How a nanobody fits a bacterial Ig-like domain

The target was a bacterial Ig-like domain-containing protein from Bacteroidota, possibly just one domain of it. All structures and binding effects described here came from computation rather than measurement.

Target sequence: MWIKKNADGSSNSFNFTPPSGSAAQVKEVLFPIAEVQVPAYAATLAVTIKQMETFLQPATLTGAVTINVTVDAQVTPGAKLHLKLTADGTQCIATIGTGFDAAAPDLTVAISSTVFKSYTYDGTAFVPS

Starting nanobody: QVQLVESGGGLVQPGGSLRLSCAASGSGLEMYYTGWYRQAPGEQRESVASMDSKGNTDYADSVKGRFTISRDNAKNTVALQMNSLKPEDTAVYYCHANIPLGRLKYQYWGQGTQVTVSS

The predicted pose of the binder on its target:
């Protein structure tokens, strides 16, 4: 939830009908906190999603990886997860594992390539966007 | 409850072959992603071979050309054919699978099967 502070000391939350506010304070509310996570390569990555927008950018893959996510309680439906996977000297399979919808496909990251995939949280699982 | 059961481990001489098998218990299952991992004493568990839902495979460099992963969805099994075995291949081998149940995918691990390559 985003909080806007008005010049008179009052506060507005992001979840209410957008009010007229100062352009500077409205601008700050409209740029939500995005977290960037850059875990080191491991065959199994356990990632906790803590914000309403997350960029997950593991270090360059050196083999197969399974990506499992857990969602913190403050994260609500509509949260976005943006995955960036990079392979260098070998093709790698990234398994899209727990926390994702069962229909979410695994990703093949070709040699010397980068794959981008985005997901939206529906309250139960991250669903491909 | 889904359980993965490995078989086929044992003692073999260098240059020999073994075939590991992993069966998933349960009806109506599909092994969406499957893989074999191994762990030698004092080492971290490492990925050996994997297969995604489309049949694409990935192998550790140390086993390429010697090991082959295969899957039989009708029998809910996955196998690892291990040829030209070396003492360095000595480890406990674990089956791993992602299996969709309802809207979610769940990870399962087998109990492990010992492979020993020695004279």
């Amino acid at each position: 939830m985003w909080i806007k502070k008005n010049a008179d000391g009052s506060s507005n939350s992001f979840n209410f009908t957008p009010p007229s506010g100062s352009a500077a304070q409205v601008k700050e509310v409209l740029f939500p906190i995005a977290e960037v996570q850059v875990p080191a390569y491991a065959a199994t990555l356990a990632v906790t999603i803590k914000q309403m927008e997350t960029f997950l950018q593991p270090a360059t893959l050196t083999g197969a990886v399974t990506i499992n996510v857990t969602v913190d309680a403050q994260v609500t439906p509509g949260a976005k997860l943006h995955l960036k996977l990079t392979a260098d000297g070998t093709q790698c399979i990234a398994t899209i594992g727990t926390g994702f919808d069962a229909a979410a496909p695994d990703l093949t990251v070709a040699i010397s390539s980068t794959v981008f995939k985005s997901y939206t949280y529906d309250g139960t699982a991250f669903v491909p966007s | 409850q889904v359980q993965l059961v490995e078989s086929g481990g044992g003692l073999v001489q260098p240059g020999g072959s073994l075939r590991l098998s992993c069966a998933a218990s349960g009806s109506g299952l599909e092994m969406y992603y499957t893989g074999w991992y191994r762990q030698a004493p004092g080492e971290q568990r490492e990925s050996v071979a994997s297969m995604d839902s489309k049949g694409n495979t990935d192998y550790a460099d140390s086993v390429k050309g010697r090991f082959t992963i295969s899957r039989d969805n009708a029998k809910n099994t996955v196998a690892l054919q291990m040829n030209s075995l070396k003492p360095e291949d000595t480890a406990v081998y674990y089956c791993h699978a992602n299996i969709p149940l309802g809207r979610l995918k769940y990870q399962y691990w087998g109990q492990g099967t010992q492979v020993t390559v020695s004279s």

Residues are numbered sequentially along each chain, not by an antibody scheme. In the starting design, Tyr33 of CDR1 and Asn98 of CDR3 rested on the target's Thr95, while Asp52 and Asp58 of CDR2 lay against the neighbouring Ile93. Framework Tyr37 touched target Ala43. From CDR3, Arg103 formed salt bridges with the target's Asp101 and Asp122, Lys105 hydrogen-bonded to the backbone of Ile96 and Ala104, and Gln107 met Thr66 and Asn68. Every edit was made in the nanobody, on the best design so far, called the working design.

1. It seemed that the variant with tyrosine 32 to arginine, tyrosine 33 to asparagine and aspartate 58 to tyrosine bound more strongly than the starting design, as modelled. Position 32 had made no lasting contact, but arginine hydrogen-bonded to the backbone of target Ala102. Asn33 stayed against Thr95 and added packing and a hydrogen bond with Asp106. Tyr58 spread beyond Ile93 onto Gly63 and Ala64, small residues that leave room for a ring. Any of these could have contributed, and all three edits were carried forward.

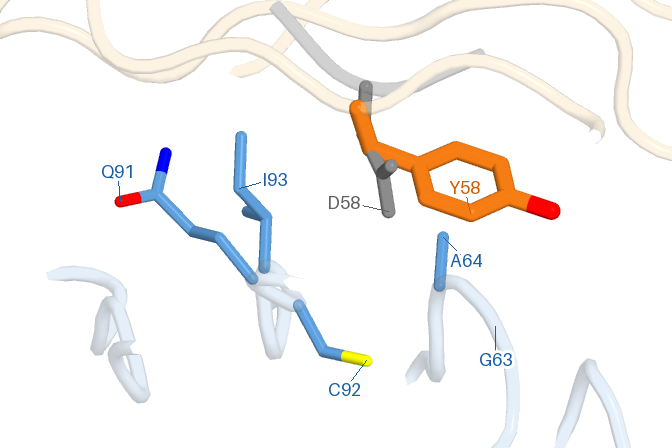
Aspartate 58 to tyrosine near target Gly63, Ala64 and Ile93, with the old side chain gray, the new one orange and the target's residues blue. Throughout, dashed lines are the polar contacts of just the one model drawn; only those that persist from model to model count as bonds in the text.

2. Consider asparagine 33 to glutamine with threonine 57 to isoleucine. The pair was predicted to help binding. Gln33 gained a hydrogen bond to the target's Thr95 and bonded to Asp106 through its backbone, though it no longer packed there. In CDR2, Thr57 had made a backbone hydrogen bond to target Gln91, whereas Ile57 only grazed Gln91 and Ile93. This variant alone could not separate the two effects. It became the working design.

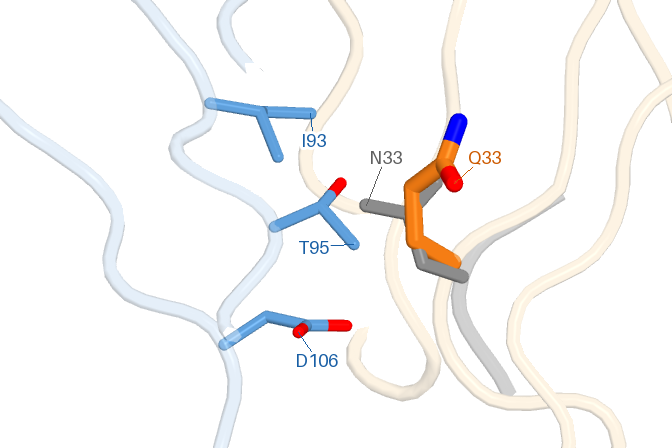
Asparagine 33 to glutamine, with target Ile93, Thr95 and Asp106.

3. Per the model, glutamine 107 to serine probably impaired recognition severely. Glutamine had packed against the target's Thr66 and hydrogen-bonded to Asn68. Serine, also polar but apparently too short, scarcely reached either. Distant hydrogen bonds vanished too, from binder Asn56 to target Thr108 and from binder Lys64 to target Thr90, suggesting that the whole nanobody had shifted. Gln107 stayed.

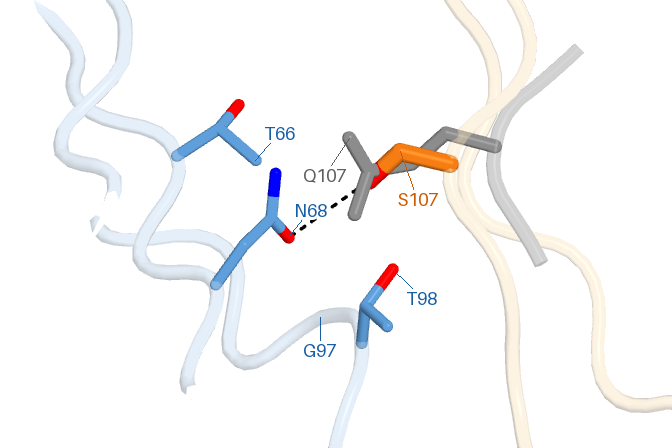
Glutamine 107 to serine, with target Thr66, Asn68 and Thr98.

4. With serine 50 to tyrosine and aspartate 52 to arginine, the binder was computed to fall far short of the working design. Ser50 had lightly brushed the target's Ala64 and Ile93, and Asp52 had packed against Ile93 and hydrogen-bonded to Thr108. The variant could not be placed reliably on the target. Two larger side chains may have crowded CDR2, or the charge reversal may have been unsuitable. Neither edit was kept.

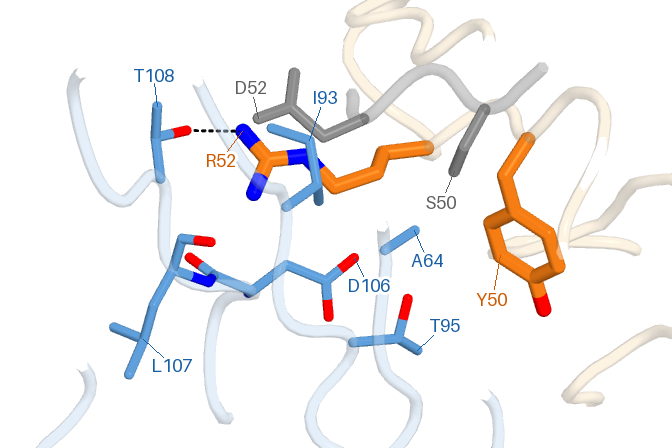
Serine 50 to tyrosine and aspartate 52 to arginine, with target Ala64, Ile93, Asp106 and Thr108.

5. The glutamine 33 to asparagine variant seemed, in the prediction, to bind more strongly than the working design. The shorter amide kept the hydrogen bonds to the target's Thr95 and Asp106 and packed against both. Next door, binder Arg32 gained a bond to the backbone of target Ala104, so CDR1 may have settled more snugly. The edit was kept. Since this design differed from variant 1 only by Ile57, that isoleucine also appeared beneficial.

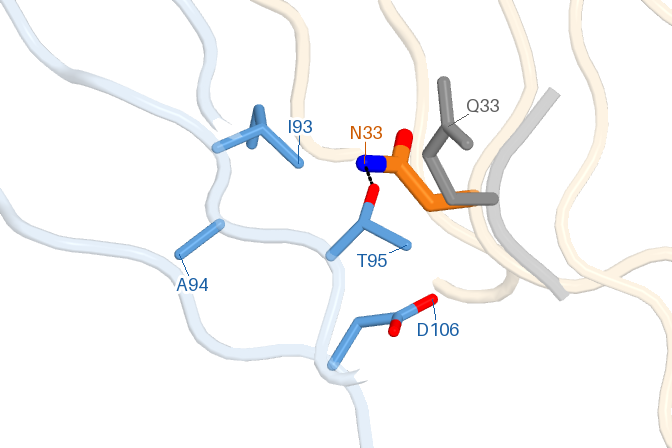
Glutamine 33 to asparagine, with target Ile93, Thr95 and Asp106.

6. Take proline 100 to alanine, in CDR3. It was predicted to hurt binding. Both residues made only glancing contact with the target's Ala102, so the contacts did not explain the loss. Proline restricts the backbone and may have helped hold the loop in shape. It was retained.

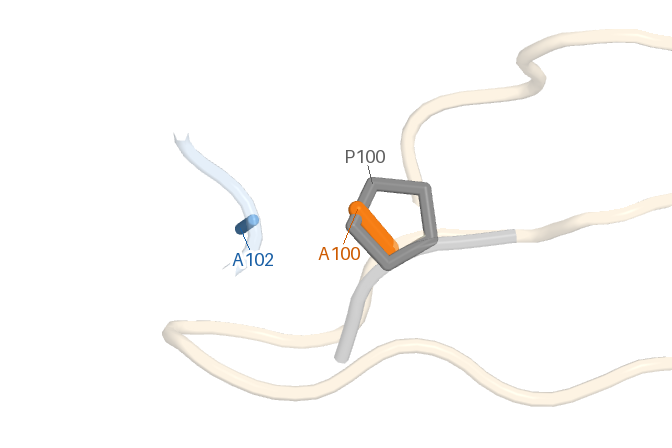
Proline 100 to alanine, with target Ala102.

7. According to the model, tyrosine 58 to phenylalanine with arginine 103 to leucine probably weakened recognition greatly. Phe58 still covered the target's Gly63 and Ala64 and also touched Ile93. Leu103 kept the backbone-to-backbone bond with Ala102 but lost the salt bridges to Asp101 and Asp122 and the packing against Thr124. Binder Lys105 also moved off target Gly97 and Phe100 toward Asp101. Removing a positive charge from an acidic patch was the likelier cause, though it was not tested alone. Both edits were dropped.

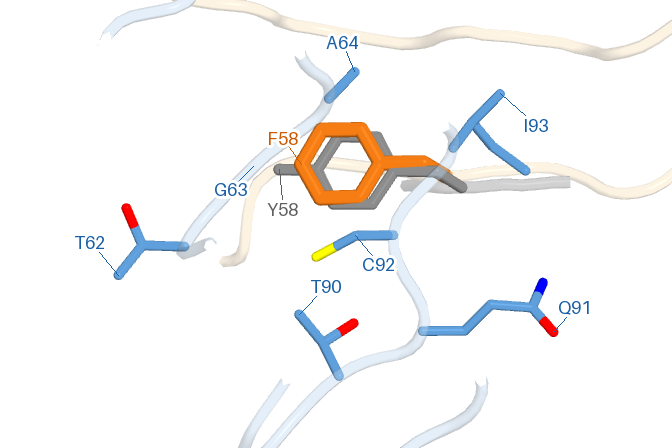
Tyrosine 58 to phenylalanine, with target Gly63, Ala64 and Ile93.

8. Given serine 50 to alanine, tyrosine 58 to threonine and arginine 103 to tyrosine, the binder was expected to underperform the working design. Ala50 loosened the contact with the target's Ile93. Thr58 kept Gly63 and Ala64, added Cys92 and Ile93, and hydrogen-bonded to the backbone of Gln91 and Ile93. Tyr103 lay against Asp101, Asp122 and Thr124 and hydrogen-bonded to Asp122, but could form no salt bridges. Binder Asn33 also lost its bond to target Asp106. The new contacts apparently did not repay these losses, and the edits were discarded.

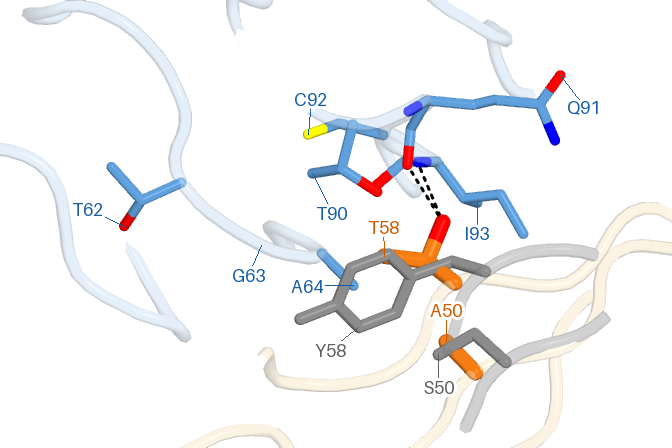
Tyrosine 58 to threonine and serine 50 to alanine, with target Gly63, Ala64, Gln91, Cys92 and Ile93.

9. It appeared that the threonine 34 to serine variant bound far less strongly than the working design, as computed. Neither side chain held a contact with the target. Yet binder Asn33 stopped packing against target Asp106, Asn56 stopped packing against Thr108, and Ile57 lost a backbone bond to Gln91. Threonine's methyl group may have supported the loops from within, and Thr34 remained.

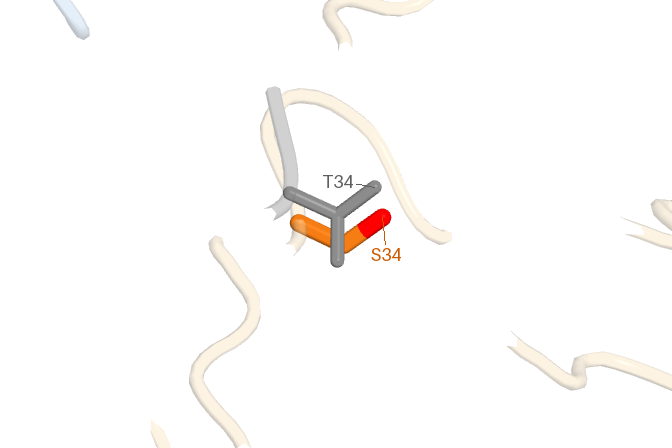
Threonine 34 to serine, with no target residue close enough to be drawn.

10. Now consider serine 53 to glycine, in CDR2. It was predicted to hurt binding greatly. Neither residue engaged the target steadily, and the only loss was the bond from binder Arg32 to the backbone of target Ala104. That hardly explained so large an effect, though glycine may have made the loop too flexible. Ser53 stayed.

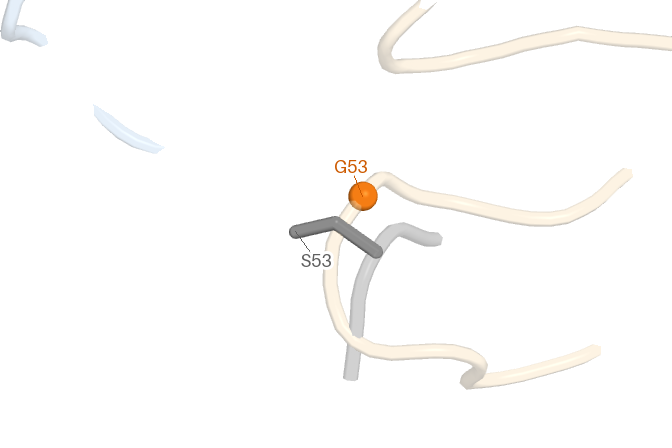
Serine 53 to glycine, with no target residue near enough to show.

11. In the model, asparagine 33 to tyrosine probably impaired recognition severely. This restored the starting residue, whose ring lay on the target's Ile93 and Thr95 but gave up the hydrogen bonds to Thr95 and Asp106. Bonds from binder Asn98 to target Asp106 and from binder Ile57 to target Gln91 also disappeared. This polar spot seemed to suit a compact amide, so Asn33 was kept.

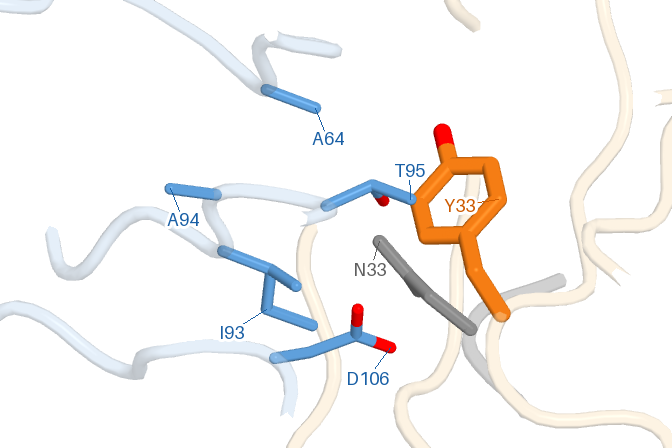
Asparagine 33 to tyrosine, with target Ile93, Thr95 and Asp106.

12. With glutamine 107 to leucine, the binder was predicted to perform far below the working design, and no dependable bound arrangement emerged. Leucine is close to glutamine in size but cannot hydrogen-bond to the target's Asn68 through its side chain. Together with the serine result, this suggested a need for both reach and polarity. The edit was rejected.

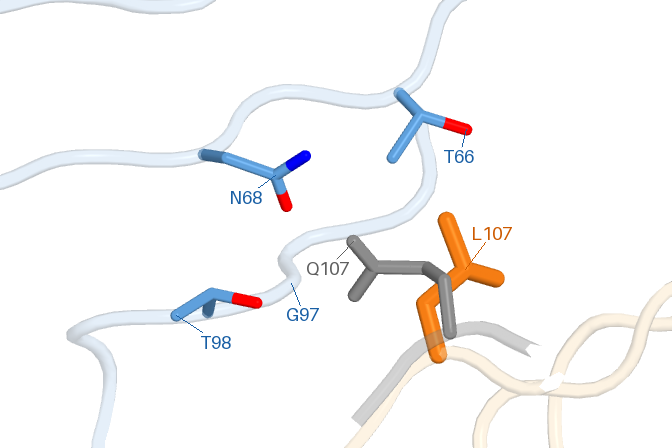
Glutamine 107 to leucine, with target Thr66 and Asn68.

13. The variant with asparagine 98 to tyrosine and arginine 103 to asparagine seemed, by computation, to bind far less strongly than the working design. Asn98 had rested on the target's Thr95 and hydrogen-bonded to Asp106 and the Ile96 backbone, while Arg103 had paired with Asp101 and Asp122. The variant's position on the target was too uncertain to read new contacts. Added bulk, lost charge or both could have been responsible, and neither edit was adopted.

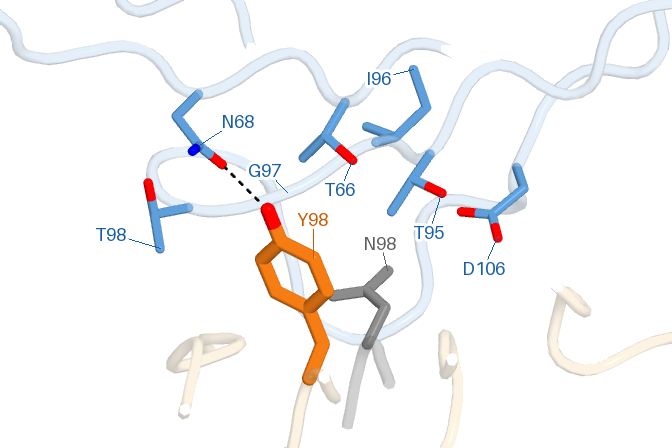
Asparagine 98 to tyrosine, with target Thr95, Ile96 and Asp106.

14. Take aspartate 52 to glutamate. It was predicted to help binding. Aspartate had hydrogen-bonded to the target's Thr108, whereas glutamate packed against Ile93, and binder Asn33 stopped packing against target Thr95. The extra methylene may have suited the nonpolar Ile93 while preserving the charge, although the contacts did not clearly explain the gain. This became the working design.

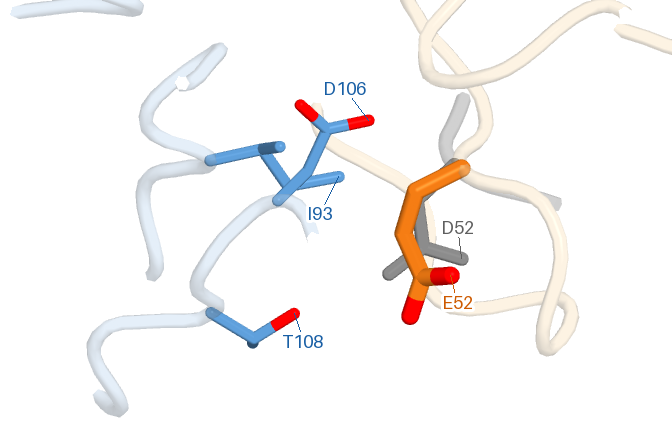
Aspartate 52 to glutamate, with target Ile93, Asp106 and Thr108.

15. Per the model, leucine 104 to phenylalanine probably weakened recognition greatly. Leucine had only skimmed the target's Phe100, Thr124 and Ala125. The ring packed against Thr124, but binder Arg103 lost its own contact there, and binder Lys105 left target Phe100. The larger side chain may have displaced its CDR3 neighbours, and Leu104 was retained.

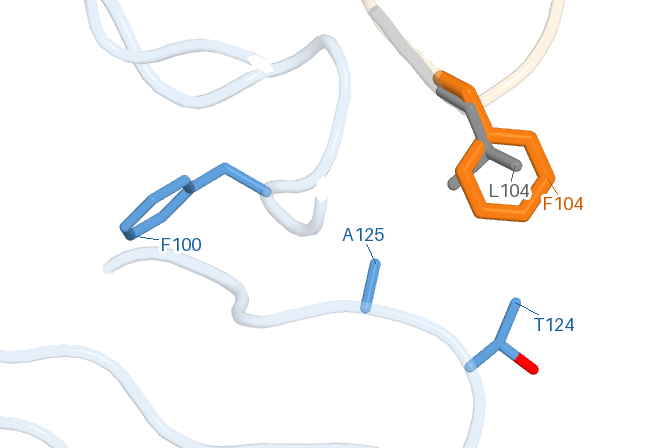
Leucine 104 to phenylalanine, with target Phe100, Thr124 and Ala125.

The best design overall was variant 14, which differed from the start by Arg32, Asn33, Glu52, Ile57 and Tyr58. It was predicted to bind far better than the starting design, with a confidently modelled interface.

Final nanobody: QVQLVESGGGLVQPGGSLRLSCAASGSGLEMRNTGWYRQAPGEQRESVASMESKGNIYYADSVKGRFTISRDNAKNTVALQMNSLKPEDTAVYYCHANIPLGRLKYQYWGQGTQVTVSS

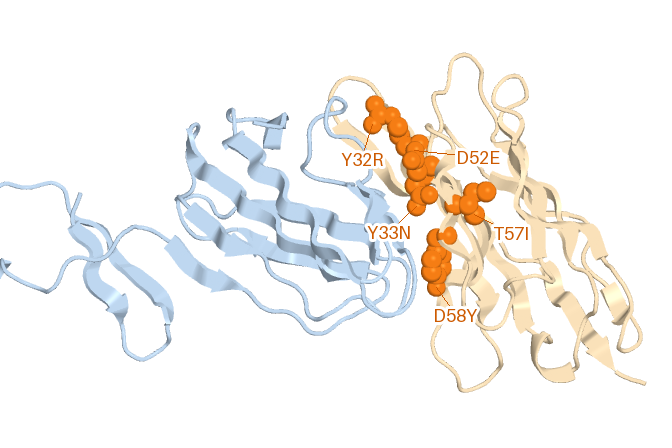
The final complex, with the target pale blue, the binder pale orange and the side chains that differ from the start as orange spheres.

Against this target, the predictions favored compact amides at binder positions 33 and 98, hydrogen-bonding around the target's Thr95 and Asp106, and a longer amide at 107 to reach Thr66 and Asn68. The best design placed Arg103 at the acidic Asp101 and Asp122, with Arg32 and Lys105 bonding to the target's backbone nearby. In CDR2, the predictions favored Glu52 against Ile93 and isoleucine at 57, accompanied by Tyr58 over Gly63 and Ala64. They disfavored aromatic rings at 33 and 104, a short or nonpolar residue at 107, and every combination that removed Arg103 or enlarged 50 or 98. They also favored leaving Thr34, Ser53 and Pro100 alone, since these residues, with little or no target contact, may shape the loops that carry the interface.